# Nanobody mutants against a Streptomyces SH3b domain-containing protein

The target was an SH3b domain-containing protein from Streptomyces.

Target sequence: MITAAAAATLATSTLFVGPVPATAAGCGYEATTTVHLRSGPGSGYVSLGLLREGDRLGTPKAKRGGWWKTFTMDRTASGIKAGKTGWVKKPYLRKSVCMQLD

Starting nanobody, numbered sequentially rather than by an antibody scheme: EVQLVESGGGLVQPGGSLRLSCAASGFTFSEYFMSWVRQAPGKGLEWIGTIYFNGWDQYNPSLKSLVTISRDNSKNTLYLQMNSLRAEDTATYYCAAFKFSTSGGVKTVTVYWGQGTTVTVSS

Co-folded model of the target and the binder:
């Protein structure tokens, strides 16, 4: 709930639990199946843990050879903590939440 | 009580620079990713960029060369540095805080909004 106040009064922010406006410019991704989060861009690199379908990832900062460097946006189903950076094979990712409003 | 309070807006000449601040309280700032959004008079909301809790940032491609977002978790403060300002950058600038959560298989997003600070770019 957003409180609208007179022009001279700053209103406090409201808490929403629900849908967030989404846009294409700031989209995150999610895993489409069980897939490794790896230390480097290739199947030969060490696995940092498993991602499961629906685990959320940020927009990639680097891409190499069909692999995207990204990070976990919240704690994953398999227990990888939020903010863990690693590489994921691109075909196993789909777009999810977008951070642009319209 | 949750608060996001933007400050630093005002009148600036074309070509100038301005740094906006967003002071946060009432929630665990370091757990949230933070965005800047603006609304020009008579226009819709335009996403500027987002900075995640791990320092990773993303920007609207059309604004990428003009803006820098940073955060200081020790001060619970989000910043927007704007350079080479133009008349079309005149807008109200809002900060927003977002947190994704999964509980009992249900995915939710917590969102807080500030009230905005106005930037006018005029010669």

All structures and binding outcomes here were predicted by computer, and none was measured.

## Phe53 to Arg and Phe98 to Val

In the starting template, binder Phe53 in CDR2 rested on target Met73, Ala82 and Gly83, and Phe98 in CDR3 touched target Val20 and Met99. The mutant underperformed in silico and could not be placed reliably on the target. Loss of nonpolar contact was a plausible cause, though either edit could have been responsible.

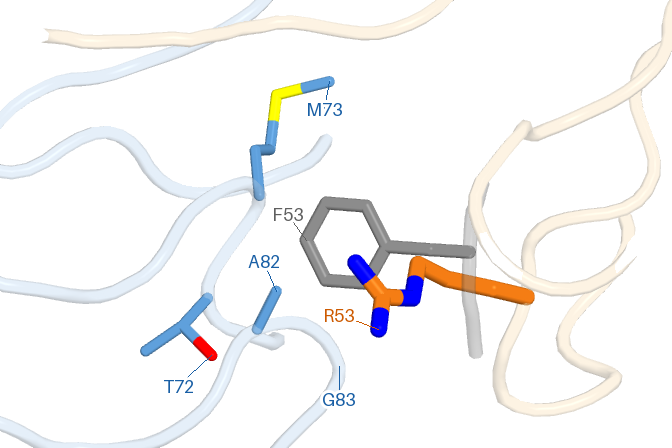
Phe53 to Arg, with the old side chain in gray, the new one in orange, and target residues including Met73, Ala82 and Gly83 in blue. These views use one predicted model apiece and draw its polar contacts as dashes; the text follows the consensus of the predictions, so the two can differ.

## Asp57 to Tyr, Phe98 to Met and Thr108 to Trp

Binder Asp57 in CDR2 made a salt bridge and a backbone hydrogen bond to target Lys61. In CDR3, Phe98 lay against target Val20 and Met99, and Thr108 grazed target Arg56. Predicted binding was reduced. The modelled complex was too uncertain to trace the loss to any one edit.

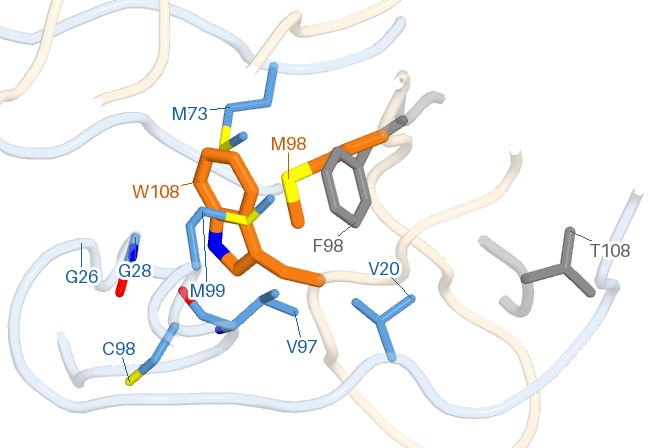
Thr108 to Trp and Phe98 to Met, laid onto the template's pose, with target Val20, Met73, Cys98 and Met99.

## Trp56 to Asn, Ser101 to Gly and Lys107 to Arg

Binder Trp56 in CDR2 covered target strand residues Lys61, Lys69, Thr70, Phe71 and Thr85. In CDR3, Ser101 brushed target Arg56 and Asp74, while Lys107 hydrogen-bonded to the target's Gly54 backbone and lay against its like-charged Arg56.

This mutant underperformed the template in silico, with no dependable pose. Removal of the broad indole ring was a likely contributor, but the edits were not separated here.

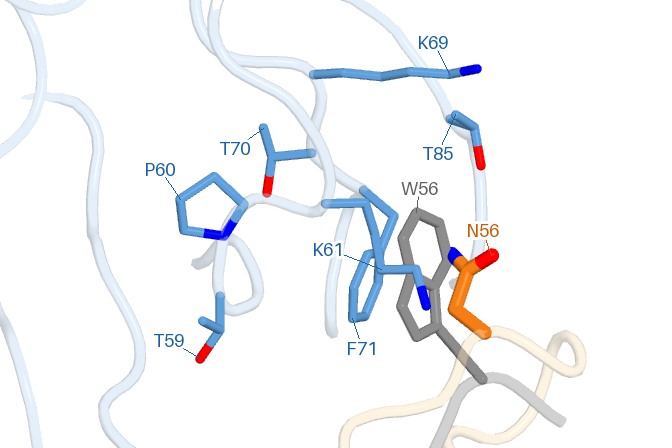
Trp56 to Asn beside target Lys61, Lys69, Thr70, Phe71 and Thr85.

## Asp57 to Asn

This edit removed the charge from binder Asp57, the salt-bridge partner of target Lys61. Predicted binding was essentially unchanged. Asn57 kept no lasting contact, and binder Lys107 no longer held its charge near target Arg56. The salt bridge may have been worth little, as is common where water competes for charged groups.

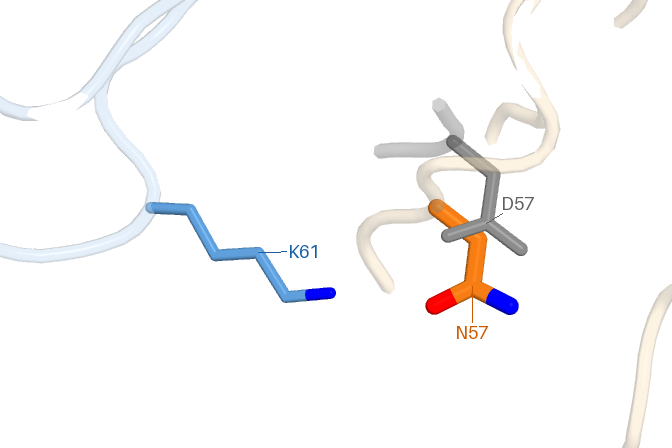
Asp57 to Asn beside target Lys61.

## Asp57 to Ile

A branched, nonpolar side chain replaced the same binder aspartate opposite target Lys61. In silico, the mutant roughly matched the template. The binder shifted and Ile57 found no stable partner, again suggesting that the bonds to target Lys61 were dispensable. The template kept Asp57.

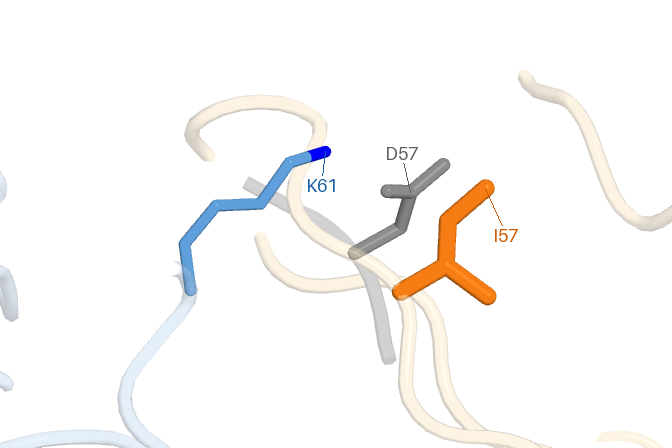
Asp57 to Ile beside target Lys61.

## Trp56 to Gln

Binder Trp56, which spanned the target strands around Lys61 and Phe71, was now edited alone. Predicted binding was reduced, and no reliable arrangement of the chains emerged. A flexible, polar glutamine probably could not replace a flat ring lying against phenylalanine and the hydrocarbon stems of lysines.

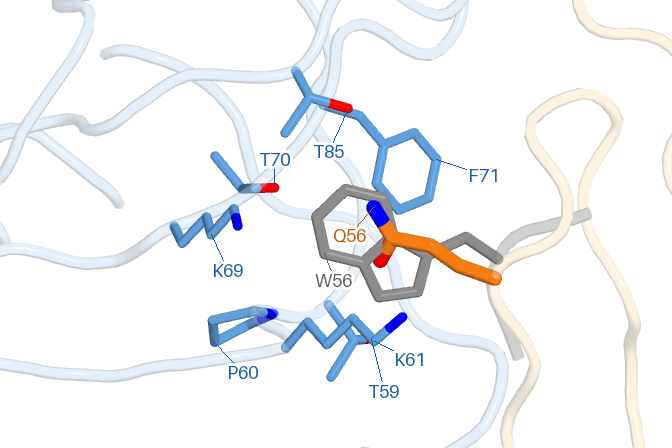
Trp56 to Gln with target Lys61, Lys69, Phe71 and Thr85.

## Phe33 to Met and Val111 to Ile

Binder Phe33 in CDR1 touched target Met73, and Val111 in CDR3 touched target Val20. Predicted binding stayed about level, and neither edit was kept. Met33 still met target Met73, while Ile111 reached target Met99 as well as Val20. These hydrophobic exchanges apparently offered much the same packing.

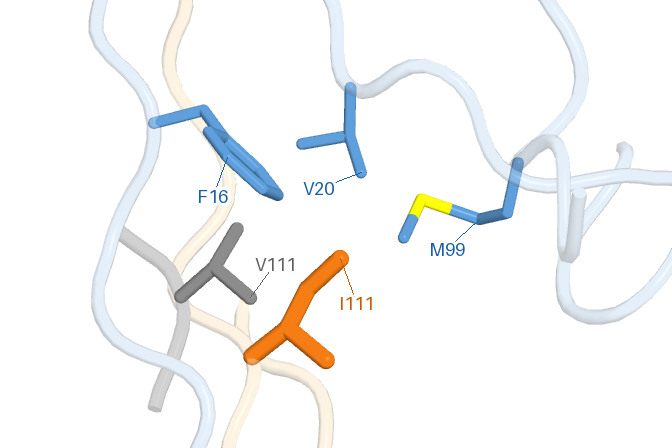
Val111 to Ile with target Phe16, Val20 and Met99.

## Thr50 to Ile, Gln58 to Asn and Val111 to Ser

In the binder's CDR2, Thr50 had no consistent contact and Gln58 skimmed target Thr59 and Lys61. Binder Val111 sat against target Val20. The mutant outperformed the template in silico and replaced it.

In the shifted pose, Ile50 lightly touched target Cys27, Asn58 settled against target Thr59, and Ser111 had no regular partner. Binder Tyr52 gained contact with target Gly58 and a hydrogen bond to Thr59, binder Phe33 reached target Cys98, and binder Lys107 left target Arg56. Closer seating of CDR2 and less charge repulsion may have helped, but no single edit could be credited.

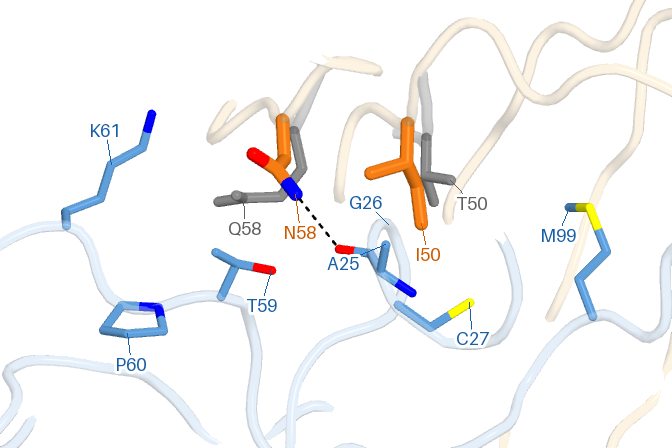
Gln58 to Asn and Thr50 to Ile with target Gly26, Cys27, Thr59 and Lys61.

## Thr108 to Ser

Binder Thr108 had no persistent target contact in the new template. Removing its methyl group left predicted binding about the same, and the edit was not kept. Ser108 was equally unengaged. As the pose moved, binder Trp56 and Phe100 gained contacts while Phe33 and Lys107 lost some, changes that may have balanced out.

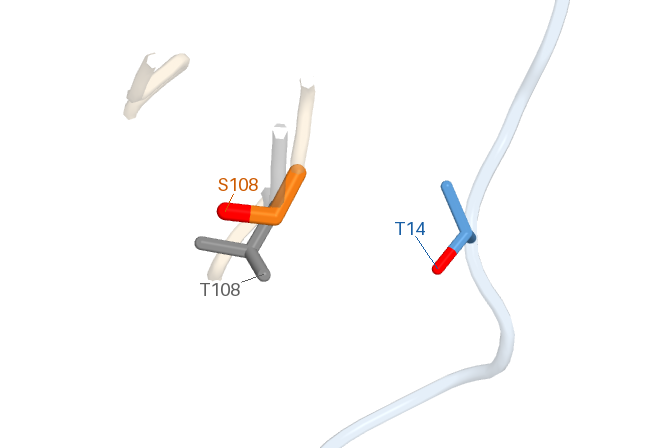
Thr108 to Ser with target Thr14, the template laid onto the mutant's pose.

## Lys107 to Arg

Binder Lys107 now lay against target Gly54. The mutant performed on a par with the template in silico and was not carried forward. In an altered pose, Arg107 kept that contact, hydrogen-bonded to the backbone of target Glu53 and Gly54, and formed a salt bridge with target Asp55. The cost of stripping water from these groups may have offset the new bonds.

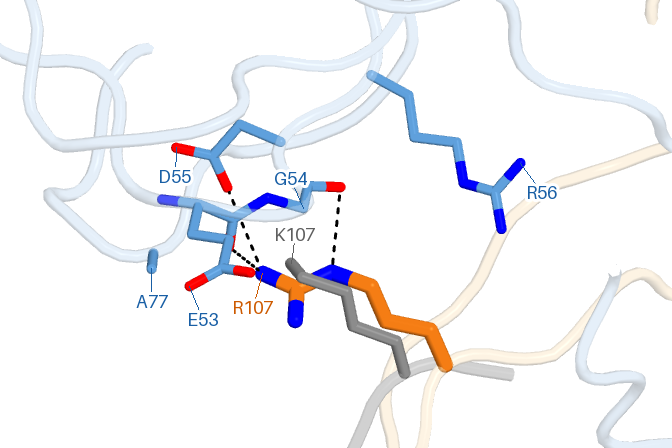
Lys107 to Arg with target Glu53, Gly54, Asp55 and Arg56.

## Asp57 to Pro and Phe100 to Gly

Binder Asp57 was paired with target Lys61, and Phe100 in CDR3 sat among target Arg56, Met73, Asp74 and Cys98. Predicted binding was sharply reduced, leaving no trustworthy pose. The earlier tolerance at position 57 cast suspicion on the lost Phe100 ring. However, proline restricts the backbone and removes its amide hydrogen, so it could also have disturbed CDR2.

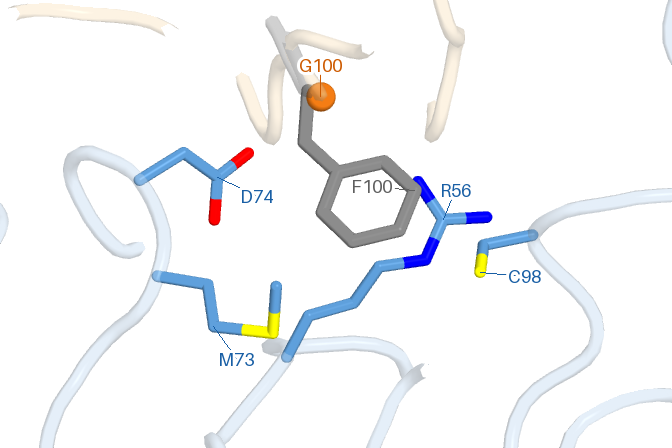
Phe100 to Gly, laid onto the template's pose, with target Arg56, Met73, Asp74 and Cys98.

## Phe33 to Glu, Tyr52 to Phe and Trp56 to Leu

Binder Phe33 touched target Met73 and Cys98. Tyr52 in CDR2 hydrogen-bonded to target Cys27 and Thr59 and lay against Gly58, Phe71 and Met73. Binder Trp56 covered target Pro60, Lys61, Thr70 and Phe71.

The mutant underperformed by a wide margin in silico, and its placement was uncertain. A charge beside nonpolar residues, the missing tyrosine hydroxyl and a smaller side chain at position 56 could each have contributed.

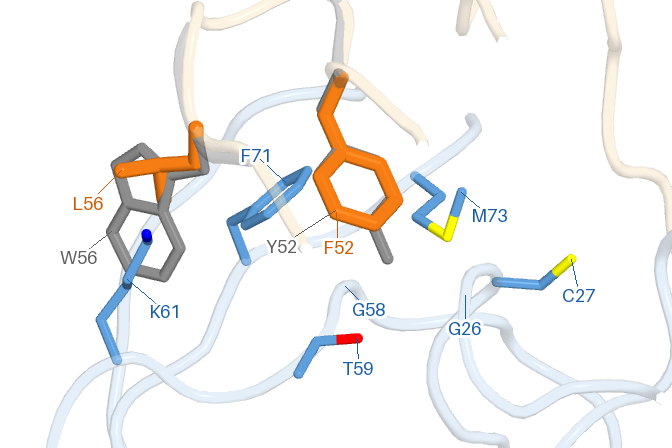
Tyr52 to Phe and Trp56 to Leu, laid onto the template's pose, with target Cys27, Thr59, Lys61 and Phe71.

## Phe100 to Lys and Thr108 to Glu

Both edits put charges into CDR3, where binder Phe100 contacted target Arg56, Met73, Asp74 and Cys98, and Thr108 had no regular partner. A large drop in predicted binding followed, and the new contacts could not be read reliably. Lysine would remove aromatic packing and might repel target Arg56, although an effect of binder Glu108 could not be excluded.

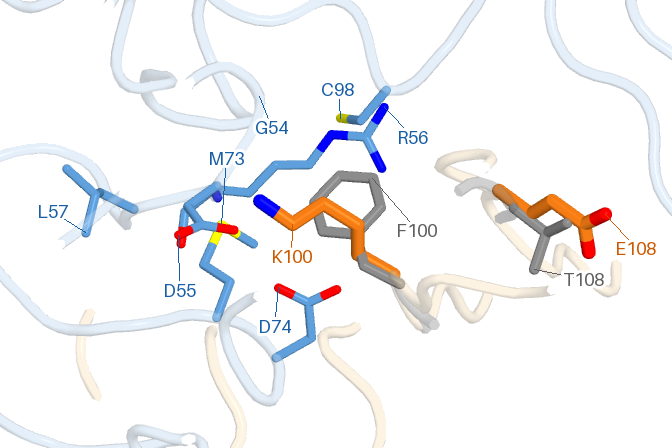
Phe100 to Lys and Thr108 to Glu, laid onto the template's pose, with target Asp55, Arg56, Met73 and Asp74.

## Phe33 to Asn

A small amide replaced the binder's CDR1 ring that touched target Met73 and Cys98. Predicted binding was improved, and this mutant became the template. Asn33 only grazed target Met73, but the pose adjusted so that binder Phe98 reached target Cys98 and the backbone of binder Thr102 hydrogen-bonded to target Asp74. The smaller residue may have let CDR3 settle closer, which would also fit the lack of gain from the earlier mutant carrying the bulkier Met33.

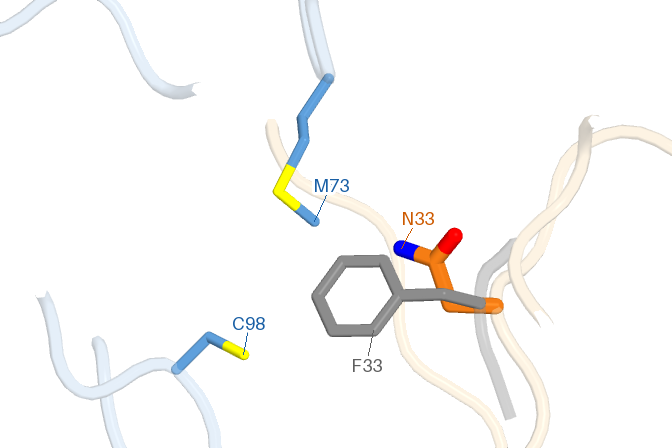
Phe33 to Asn with target Met73 and Cys98.

## Trp56 to Leu and Val109 to Ile

Binder Trp56 lay across target Lys61, Lys69, Thr70, Phe71 and Thr85, while Val109 in CDR3 just reached target Thr12. The pair underperformed in silico.

With the binder repositioned, Leu56 retained only target Lys61 and Phe71, and Ile109 brushed target Arg56. Binder Asp57 lost its salt bridge, and framework Leu45 gained contact with target Leu101. Leucine probably covered too little of the strand surface, in keeping with the other Trp56 replacements.

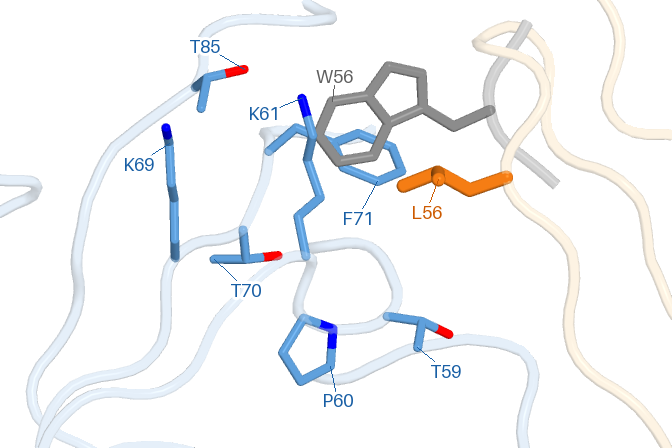
Trp56 to Leu with target Lys61, Lys69, Thr70, Phe71 and Thr85.

## Ser111 to Val

This edit restored the starting valine at binder position 111, where serine had no lasting contact. There was no appreciable change in predicted binding, and the template kept Ser111. Val111 met target Phe16 in a shifted pose. The position appeared tolerant, hinting that the earlier gain owed more to the edits at 50 or 58, although the template had since changed.

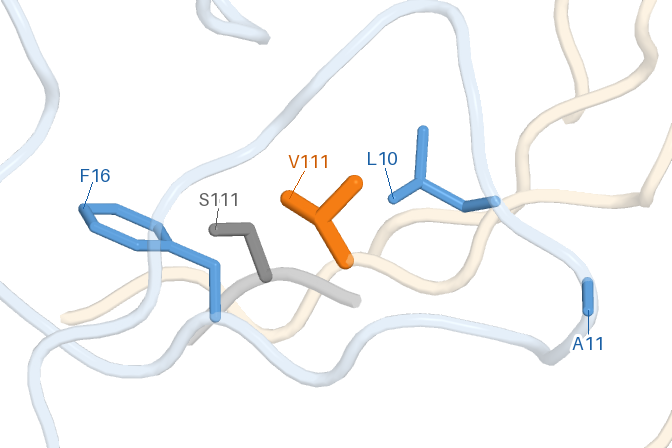
Ser111 to Val with target Leu10, Ala11 and Phe16.

## Phe53 to Ile and Ser111 to Val

Binder Phe53 rested on target Phe71, Met73, Ala82 and Gly83, while binder Ser111 was unengaged. Together, the edits reduced predicted binding.

Ile53 kept only target Ala82 and Gly83, and Val111 found no stable partner. As the pose moved, binder Ser35 lost target Met99, and binder Tyr52 lost target Gly58 and its bond to the Thr59 backbone. Since Ser111 to Val alone had been neutral, the likely cause was isoleucine's failure to reach target Phe71 and Met73.

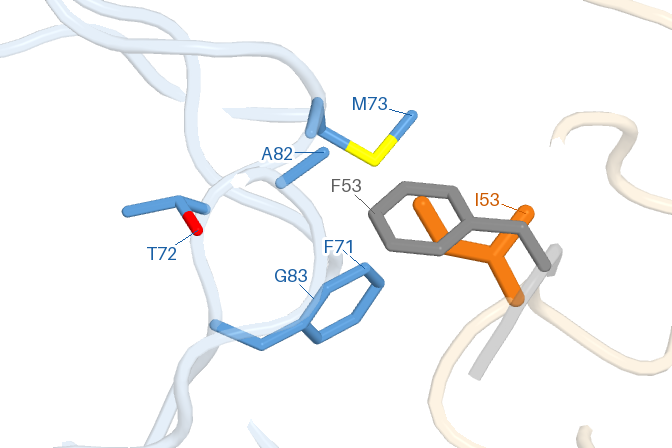
Phe53 to Ile with target Phe71, Met73, Ala82 and Gly83.

## Ala96 to Tyr and Val109 to Thr

Binder Ala96, at the base of CDR3, made no sustained contact, and Val109 skimmed target Thr12. The mutant outperformed the template in silico, and both edits were kept.

Tyr96 lay against target Met99 and hydrogen-bonded to the backbone of target Gln100, while Thr109 lightly touched target Arg56. In the new pose, binder Leu45 met target Leu101, binder Phe98 met target Met73, and binder Asn58 hydrogen-bonded to the target's Gly26 backbone. Tyrosine plausibly bridged a gap that alanine could not, though neither edit was tested alone.

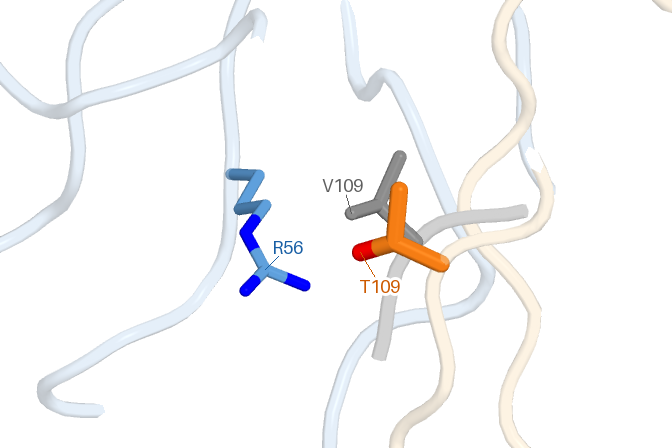
Val109 to Thr with target Arg56, the template laid onto the mutant's pose.

## The best design

This last mutant was the best overall, with a confidently modelled interface and predicted binding far above that of the start. It carried Phe33 to Asn, Thr50 to Ile, Gln58 to Asn, Ala96 to Tyr, Val109 to Thr and Val111 to Ser.

Final sequence: EVQLVESGGGLVQPGGSLRLSCAASGFTFSEYNMSWVRQAPGKGLEWIGIIYFNGWDNYNPSLKSLVTISRDNSKNTLYLQMNSLRAEDTATYYCYAFKFSTSGGVKTTTSYWGQGTTVTVSS

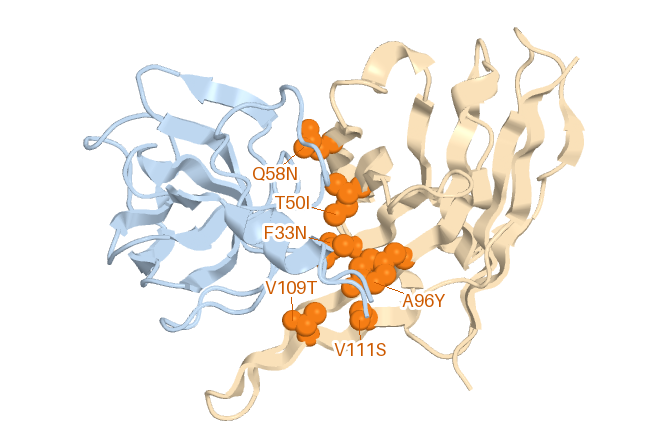
The final complex, with the target in pale blue, the binder in pale orange, and side chains that differ from the start as orange spheres.

## What the target wanted from a binder

The predictions favored aromatic side chains around target Phe71 and Met73. In CDR2, these were Trp56 across the target's strands, Phe53 reaching both residues, and Tyr52, which also hydrogen-bonded to target Cys27 and Thr59. In CDR3, Phe98 and Phe100 both lay against target Met73 and Cys98. The evidence was clearest for binder Trp56 and Phe53, as the effects of the other rings were never isolated.

The best models also had a small Asn33 in CDR1, Ile50 and Asn58 in CDR2, and Tyr96 in CDR3 against target Met99 and Gln100. Of these, only Asn33 was tested alone. Hydrophobic framework residues completed the interface, with binder Val37, Leu45 and Trp113 on target Leu101, and binder Trp47 on target Gly26 and Met99.

The predictions disfavored mutants that replaced the rings at binder positions 53, 56, 98 or 100 with aliphatic, polar or charged residues, and both mutants lacking Phe100 fell sharply. By contrast, removing the salt bridge at 57, adding one at 107, or exchanging small side chains at 108 and 111 made little difference to predicted binding.